The target was a Mov34/MPN/PAD-1 family protein from Bacilli, or possibly a single domain of it. Its binding site combined a helical surface with neighbouring strands and loops, where basic side chains lay among nonpolar ones.

Target sequence: MIKFSCDNIVIEVREEVIKIFEHYRQGLSSSPEAGGVLLGKRLKNGNIIITDVTIPQIEDTQKRYFFKKNREIHQQLSDEKWLESNKFSIVLGEWHTHPEAIPTPSSVDKKSWKLNVSKQHDSRVYVFIIVGLSELRMWLLSKKSDIRQAAKL

Starting minibinder, 65 residues: MTLDREKLKQFSPSQQALAIKAYEWIRDNGGTIDSFMDAMDDELSLEQLEFLAENMEELMKIFGI

Here is the predicted structure of the unmutated complex.
């Protein structure tokens, strides 16, 4: 597993999720961006455990430099995983890939993340992961904060 | 770099105008379609930025870059 921290929040990414990220890395010049929803648990102490993800669907838009999930399909997948987990596994944020070694969020990414968080009914922290060729990077955002990069532990 | 105006016709008039603005900016400033999007972040909507990002490979062909 891999751990990150930001503002005294520890975020754990489980090994099964890391293996999925490795599968979707844009290792070939023709590899499209991939992405989906992050799923898992919020602990009472505020820590986060990312235990599962949704993966690209045929209804999604996947291009070399652009990924946009089909919202309805990924919501259905998230709901199924929530029920299968006895309502433990909830939506925690989003992930996608970049074709560069060390990923940096684009203007599209930042605006999309802010829009996503603005639609939430709560003020909780949401997690955004970009998977690069060499590194996995993580950012946190809530209605009360700007985008903050988490440090890998 | 040269603008392929015939290929540009595959897009809507508003999308063509945005693509031309991007082309002219890159011609005048150097850089990439990403550089243009970063420079125009506060002036472009998410939908306009998504158009540029989604069509980046085709626009590179249209721009001759």

The helical side of the site held target Ser107, Val108, Lys111, Ser112 and Leu115. Thr61, Lys63, Phe66 and Lys68 lay in strands, and Arg64, Tyr65 and Ser106 in loops. The starting binder met this surface with helix 3, helix 4 and the loop between them.

Each step mutated the working design, meaning the best binder up to that point. All structures and binding effects described here were computed, so however plausible, they remain predictions and not measurements.

## Step 1: E54T

E54T, in binder helix 4, was predicted to diminish binding sharply. Glu54 had rested against target Thr61, Lys63 and Phe66, whereas the mutant could not be placed reliably on the target. A short, branched threonine may have lacked the reach to cover these strand residues. The mutation was dropped.

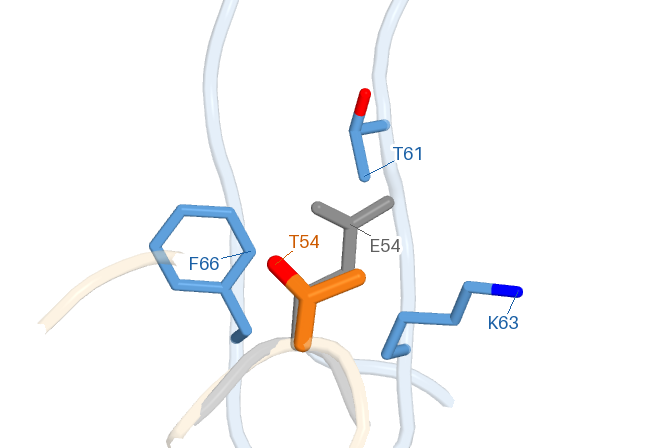
Binder mutation E54T, with the old side chain in gray, the new one in orange and target Thr61, Lys63 and Phe66 in blue. These views use one predicted model apiece and draw its polar contacts as dashes; a bond that most other predictions lack is treated as absent in the text.

## Step 2: D38M and L49D

With D38M in helix 3 and L49D in helix 4, predicted affinity fell. Binder Asp38 had hydrogen-bonded to target Ser107, and Leu49 had leaned on target Lys111. No dependable model of the new complex emerged. Burying a charge at position 49 could have been costly, but the two effects were inseparable, and neither mutation was kept.

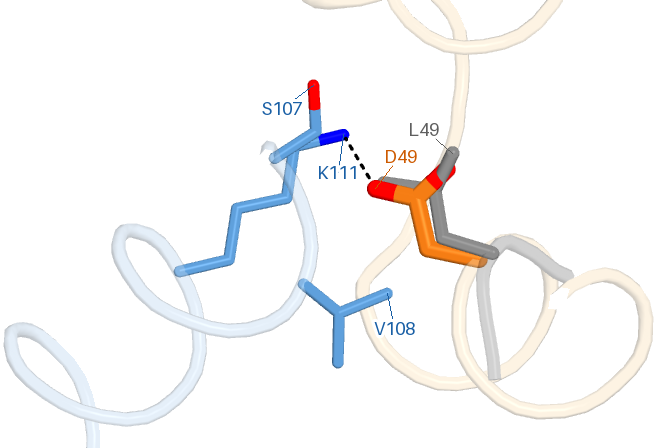
L49D with target Ser107, Val108 and Lys111.

## Step 3: L49Y

Predicted affinity decreased greatly with L49Y. The original leucine had lain against target Lys111, but the tyrosine variant's position on the target was uncertain. One possibility was that the tyrosine hydroxyl found neither room nor a hydrogen-bond partner there. The working design stayed as it was.

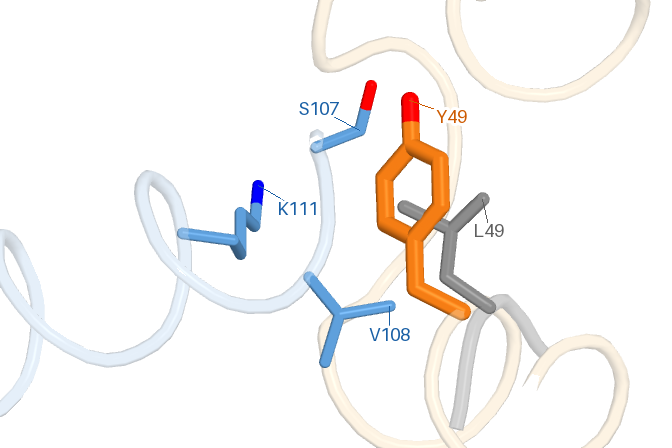
L49Y beside target Ser107, Val108 and Lys111.

## Step 4: E57A

E57A, in helix 4, was predicted to be deleterious. Binder Glu57 had touched both Arg64 and Tyr65 in a target loop, while alanine reached only Tyr65. The lost arginine contact, perhaps along with some charge attraction, probably accounted for the decline. Glu57 was retained.

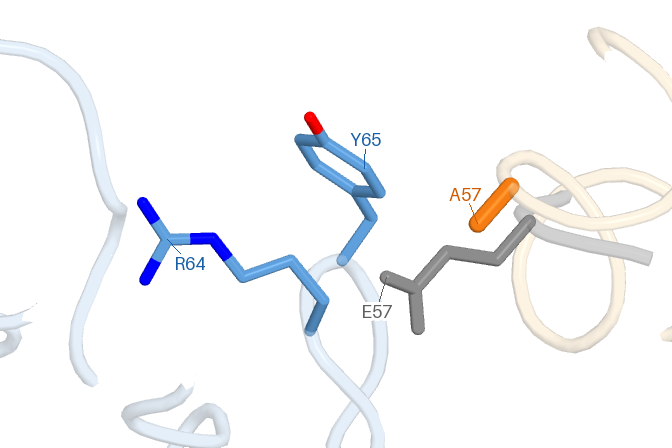
E57A with target Arg64 and Tyr65.

## Step 5: D38W and E54D

Together, D38W and E54D made predicted affinity fall steeply. They altered the binder residues that had hydrogen-bonded to target Ser107 and covered target Thr61, Lys63 and Phe66, respectively, and no convincing bound arrangement was found. Aspartate preserved the charge at position 54 with less reach, which may have mattered, though the bulky tryptophan could also have been responsible. Both were discarded.

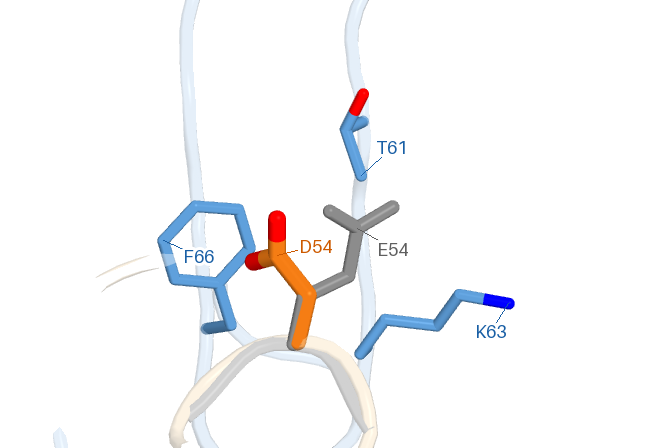
E54D, with the variant laid onto the earlier design's pose, near target Thr61, Lys63 and Phe66.

## Step 6: D41M

D41M, in helix 3, was predicted to be neutral. Methionine gave up the salt bridge from binder Asp41 to target Lys111 and replaced a hydrogen bond to target Ser107 with packing. The backbone hydrogen bond to Lys111 survived, and binder Leu46 gained contact with target Ser112. The new packing may have offset the polar losses. The mutation was not adopted.

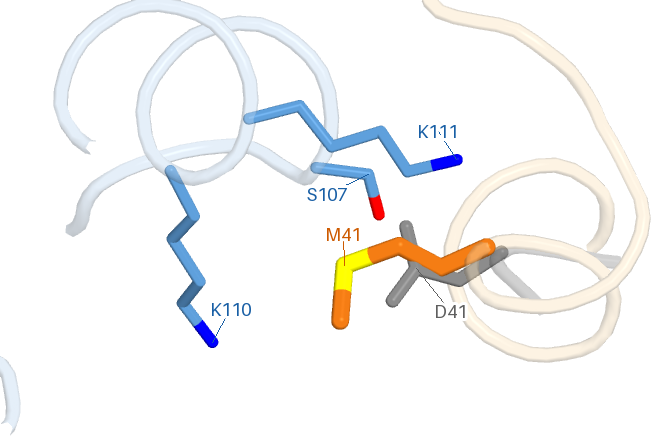
D41M among target Ser107, Lys110 and Lys111.

## Step 7: E50I

E50I, in helix 4, brought a large decrease in predicted affinity. Binder Glu50 had packed against target Phe66 and Lys68 and formed a salt bridge with the lysine. The mutant complex could not be modelled with confidence. Isoleucine had no charge to offer Lys68, a likely reason for the decrease, and Glu50 stayed.

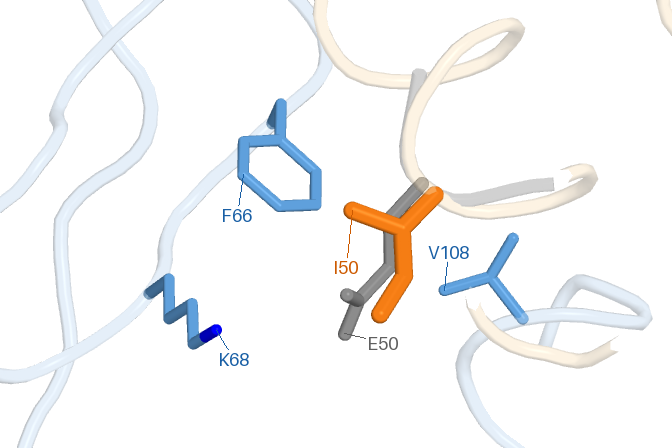
E50I with target Phe66, Lys68 and Val108.

## Step 8: E57Y

E57Y was predicted to diminish binding. Where the glutamate had lain along target Arg64 and Tyr65, tyrosine left the binder without a trustworthy placement. Since both a small residue and an aromatic one had fared worse here, a flexible acidic side chain seemed the better match for this loop. The starting sequence remained the working design.

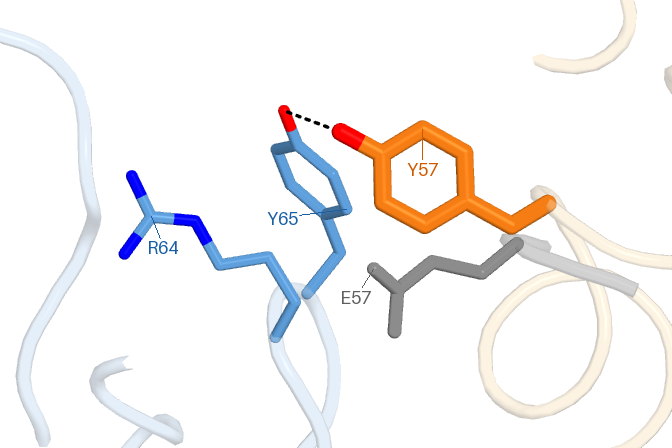
E57Y beside target Arg64 and Tyr65.

## Step 9: L49F

Predicted affinity rose with L49F. Leucine had packed only against target Lys111, while phenylalanine also reached Ser107 and Val108. Binder Asp34 gained side-chain and backbone hydrogen bonds with target Ser107, and binder Asp38 lost its bond to that serine. Binder Glu54 and Met56 also lost contact with target Thr61 and Tyr65, respectively.

The ring appeared to fill the space against the target helix more completely. The contrast with L49Y suggested that the hydroxyl, and not the ring, had been the problem there. L49F entered the working design.

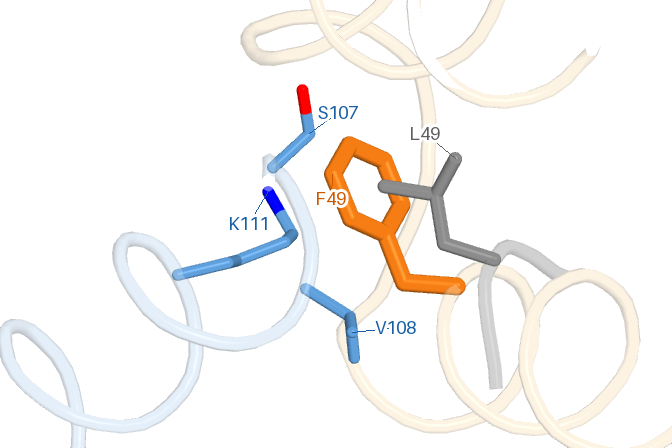
L49F with target Ser107, Val108 and Lys111.

## Step 10: D38E

D38E, in helix 3, was predicted to boost binding. Both aspartate and glutamate merely grazed target Ser107 and Lys110, so the contacts did not explain the gain. The longer side chain might have brought its charge closer to the lysine. D38E was carried forward alongside L49F.

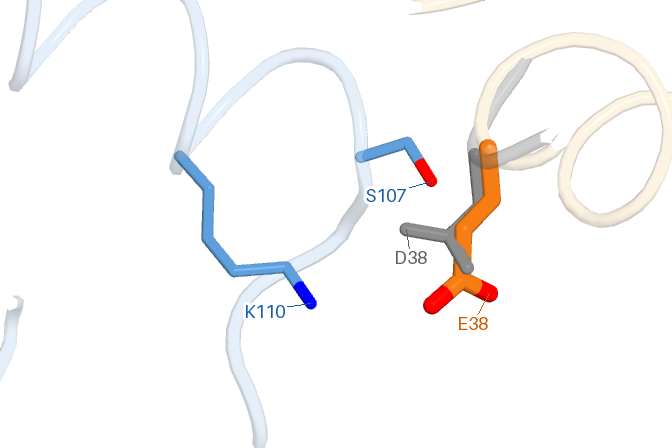
D38E near target Ser107 and Lys110.

## Step 11: D41F

D41F left predicted affinity essentially unchanged. The salt bridge to target Lys111 disappeared, but the backbone hydrogen bond remained, and the ring settled against target Lys110, Lys111 and Lys114. Binder Glu38 also gained a hydrogen bond to target Ser107 and a salt bridge with Lys110. As with methionine, new contacts seemed to balance the lost charge pair. The working design kept Asp41.

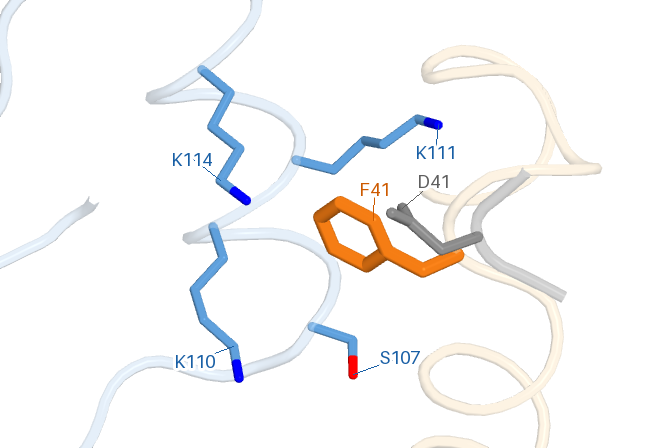
D41F among target Ser107, Lys110, Lys111 and Lys114.

## Step 12: D41E

D41E was predicted to be strongly deleterious. Glutamate kept the backbone hydrogen bond to target Lys111 but formed its salt bridge with target Lys114 instead. Losing the Lys111 charge pair could hardly be the whole cause, because methionine and phenylalanine had lost it at no net cost. The contacts left the size of the drop unexplained, and the mutation was rejected.

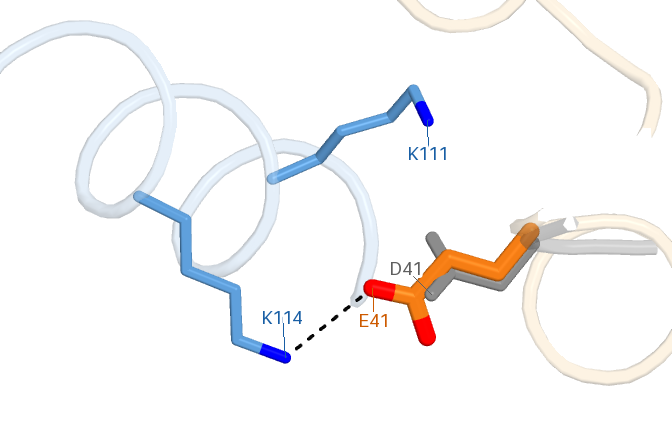
D41E with target Lys111 and Lys114.

## Step 13: D41N and E54F

Predicted affinity decreased when D41N was combined with E54F. Binder Asn41 kept the backbone bond to target Lys111 and exchanged the salt bridge for a hydrogen bond. In the working design, Glu54 had touched target Lys63 and Phe66 and formed a salt bridge with Lys63. Phe54 lost that bridge but kept the packing, adding contact with target Thr61 and a backbone hydrogen bond to Lys63.

Binder Glu38 gained a salt bridge with target Lys110. The removed charges may have outweighed these additions, although neither mutation could be blamed individually. Neither was kept.

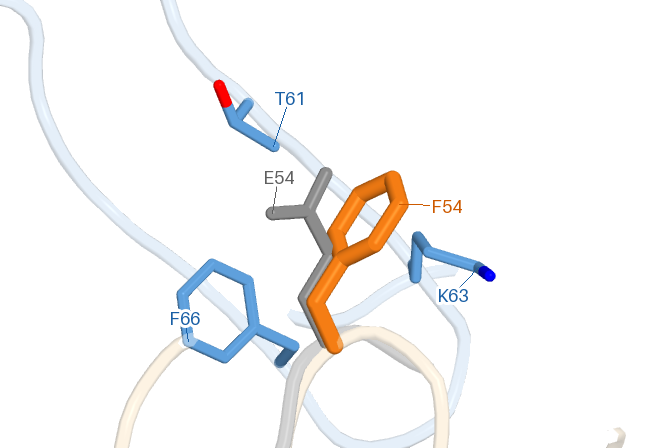
E54F beside target Thr61, Lys63 and Phe66.

## Step 14: M37Q and A53S

The pairing of M37Q in helix 3 with A53S in helix 4 was predicted to be beneficial. Binder Met37 had only brushed target Ser107, and glutamine made similarly faint contact with Ser107 and Val108. Binder Ser53 sat against target Phe66 and Val108, just as alanine had. These small differences offered no clear explanation, nor did they show which mutation mattered. Both joined the working design.

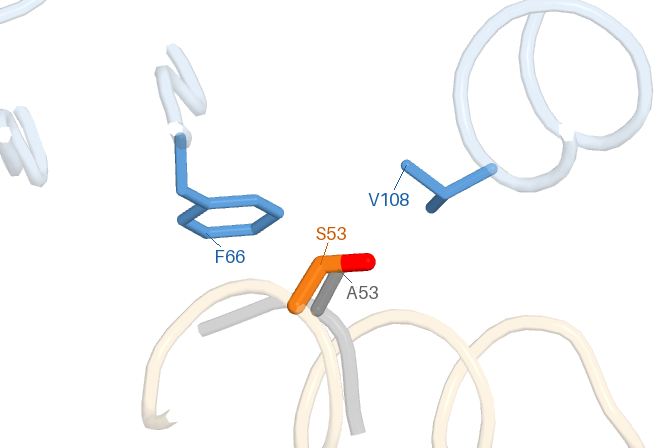
A53S with target Phe66 and Val108.

## Step 15: L46Y

With L46Y, in helix 4, predicted affinity fell sharply. Tyrosine touched the same target residues as leucine: Lys111, Ser112 and Leu115. However, Leu44 in the binder loop lost its backbone hydrogen bond to Lys111, and binder Phe49 lost contact with target Val108. The larger side chain may have wedged the surfaces apart. Leu46 was retained.

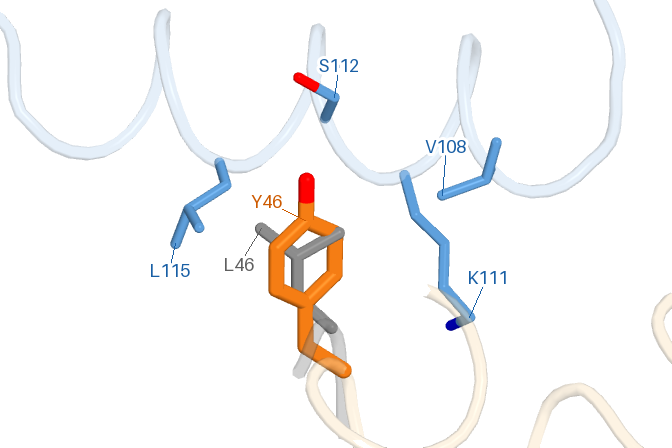
L46Y among target Val108, Lys111, Ser112 and Leu115.

## Step 16: F49L and S53A

F49L and S53A, which restored the starting residues at both positions, were predicted to diminish binding greatly. Binder Leu49 kept contact with target Lys111 but not Ser107 or Val108, and Ala53 kept target Phe66 but not Val108. Binder Asp34 lost its hydrogen bonds with Ser107, while binder Met56 regained contact with target Tyr65.

This largely reversed the contact changes of step 9, suggesting a role for the lost ring, though a contribution from position 53 could not be excluded. Neither reversion was adopted.

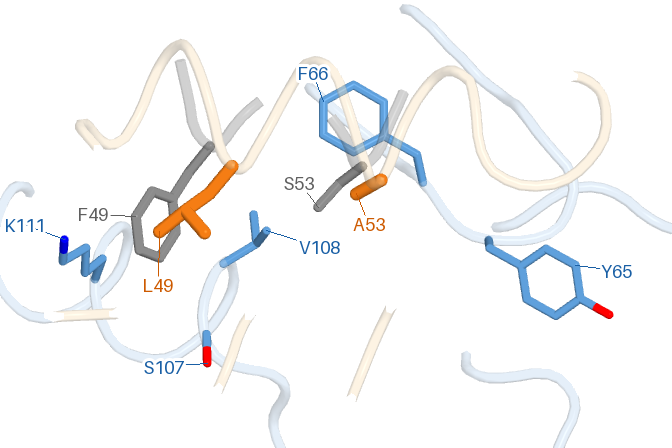
F49L and S53A with target Tyr65, Phe66, Ser107, Val108 and Lys111.

## The final design

The best design overall carried M37Q, D38E, L49F and A53S. Its predicted affinity had increased greatly over the start, and its interface was modelled with confidence.

Final sequence: MTLDREKLKQFSPSQQALAIKAYEWIRDNGGTIDSFQEAMDDELSLEQFEFLSENMEELMKIFGI

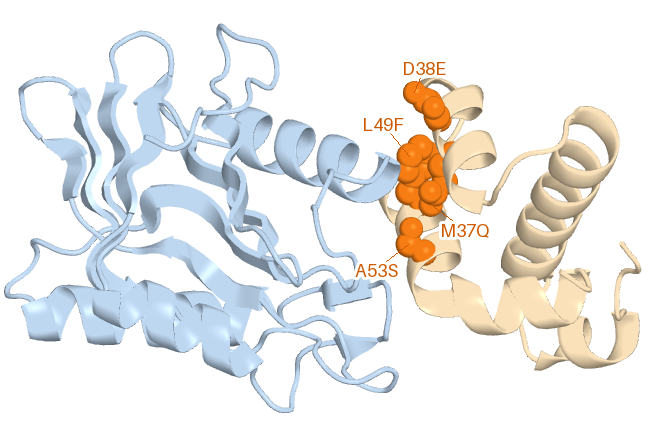
The whole final complex, with the target in pale blue, the binder in pale orange and the side chains that differ from the start as orange spheres.

## What the target wanted from a binder

Against the target helix, the predictions favored closely fitting nonpolar side chains: binder Phe49 on target Ser107, Val108 and Lys111, and binder Leu46 on target Lys111, Ser112 and Leu115. Hydrogen bonds flanked this core, linking binder Asp34 to Ser107 and, through backbone bonds, binder Asp41 and Leu44 to Lys111. Position 41 accepted aspartate, methionine or phenylalanine about equally. Glutamate was preferred to aspartate at 38, and Gln37 and Ser53 were favored as a pair.

Along the target's strands and loop, the predictions favored long acidic side chains next to basic residues: binder Glu50 by target Lys68, Glu54 by Lys63 and Glu57 by Arg64, each also lying against target Phe66 or Tyr65.

They argued against tyrosine at binder positions 46, 49 and 57, glutamate at 41, isoleucine at 50, threonine at 54 and alanine at 57. Aspartate at 49 and aspartate or phenylalanine at 54 also looked unfavorable, but were tried only alongside other mutations.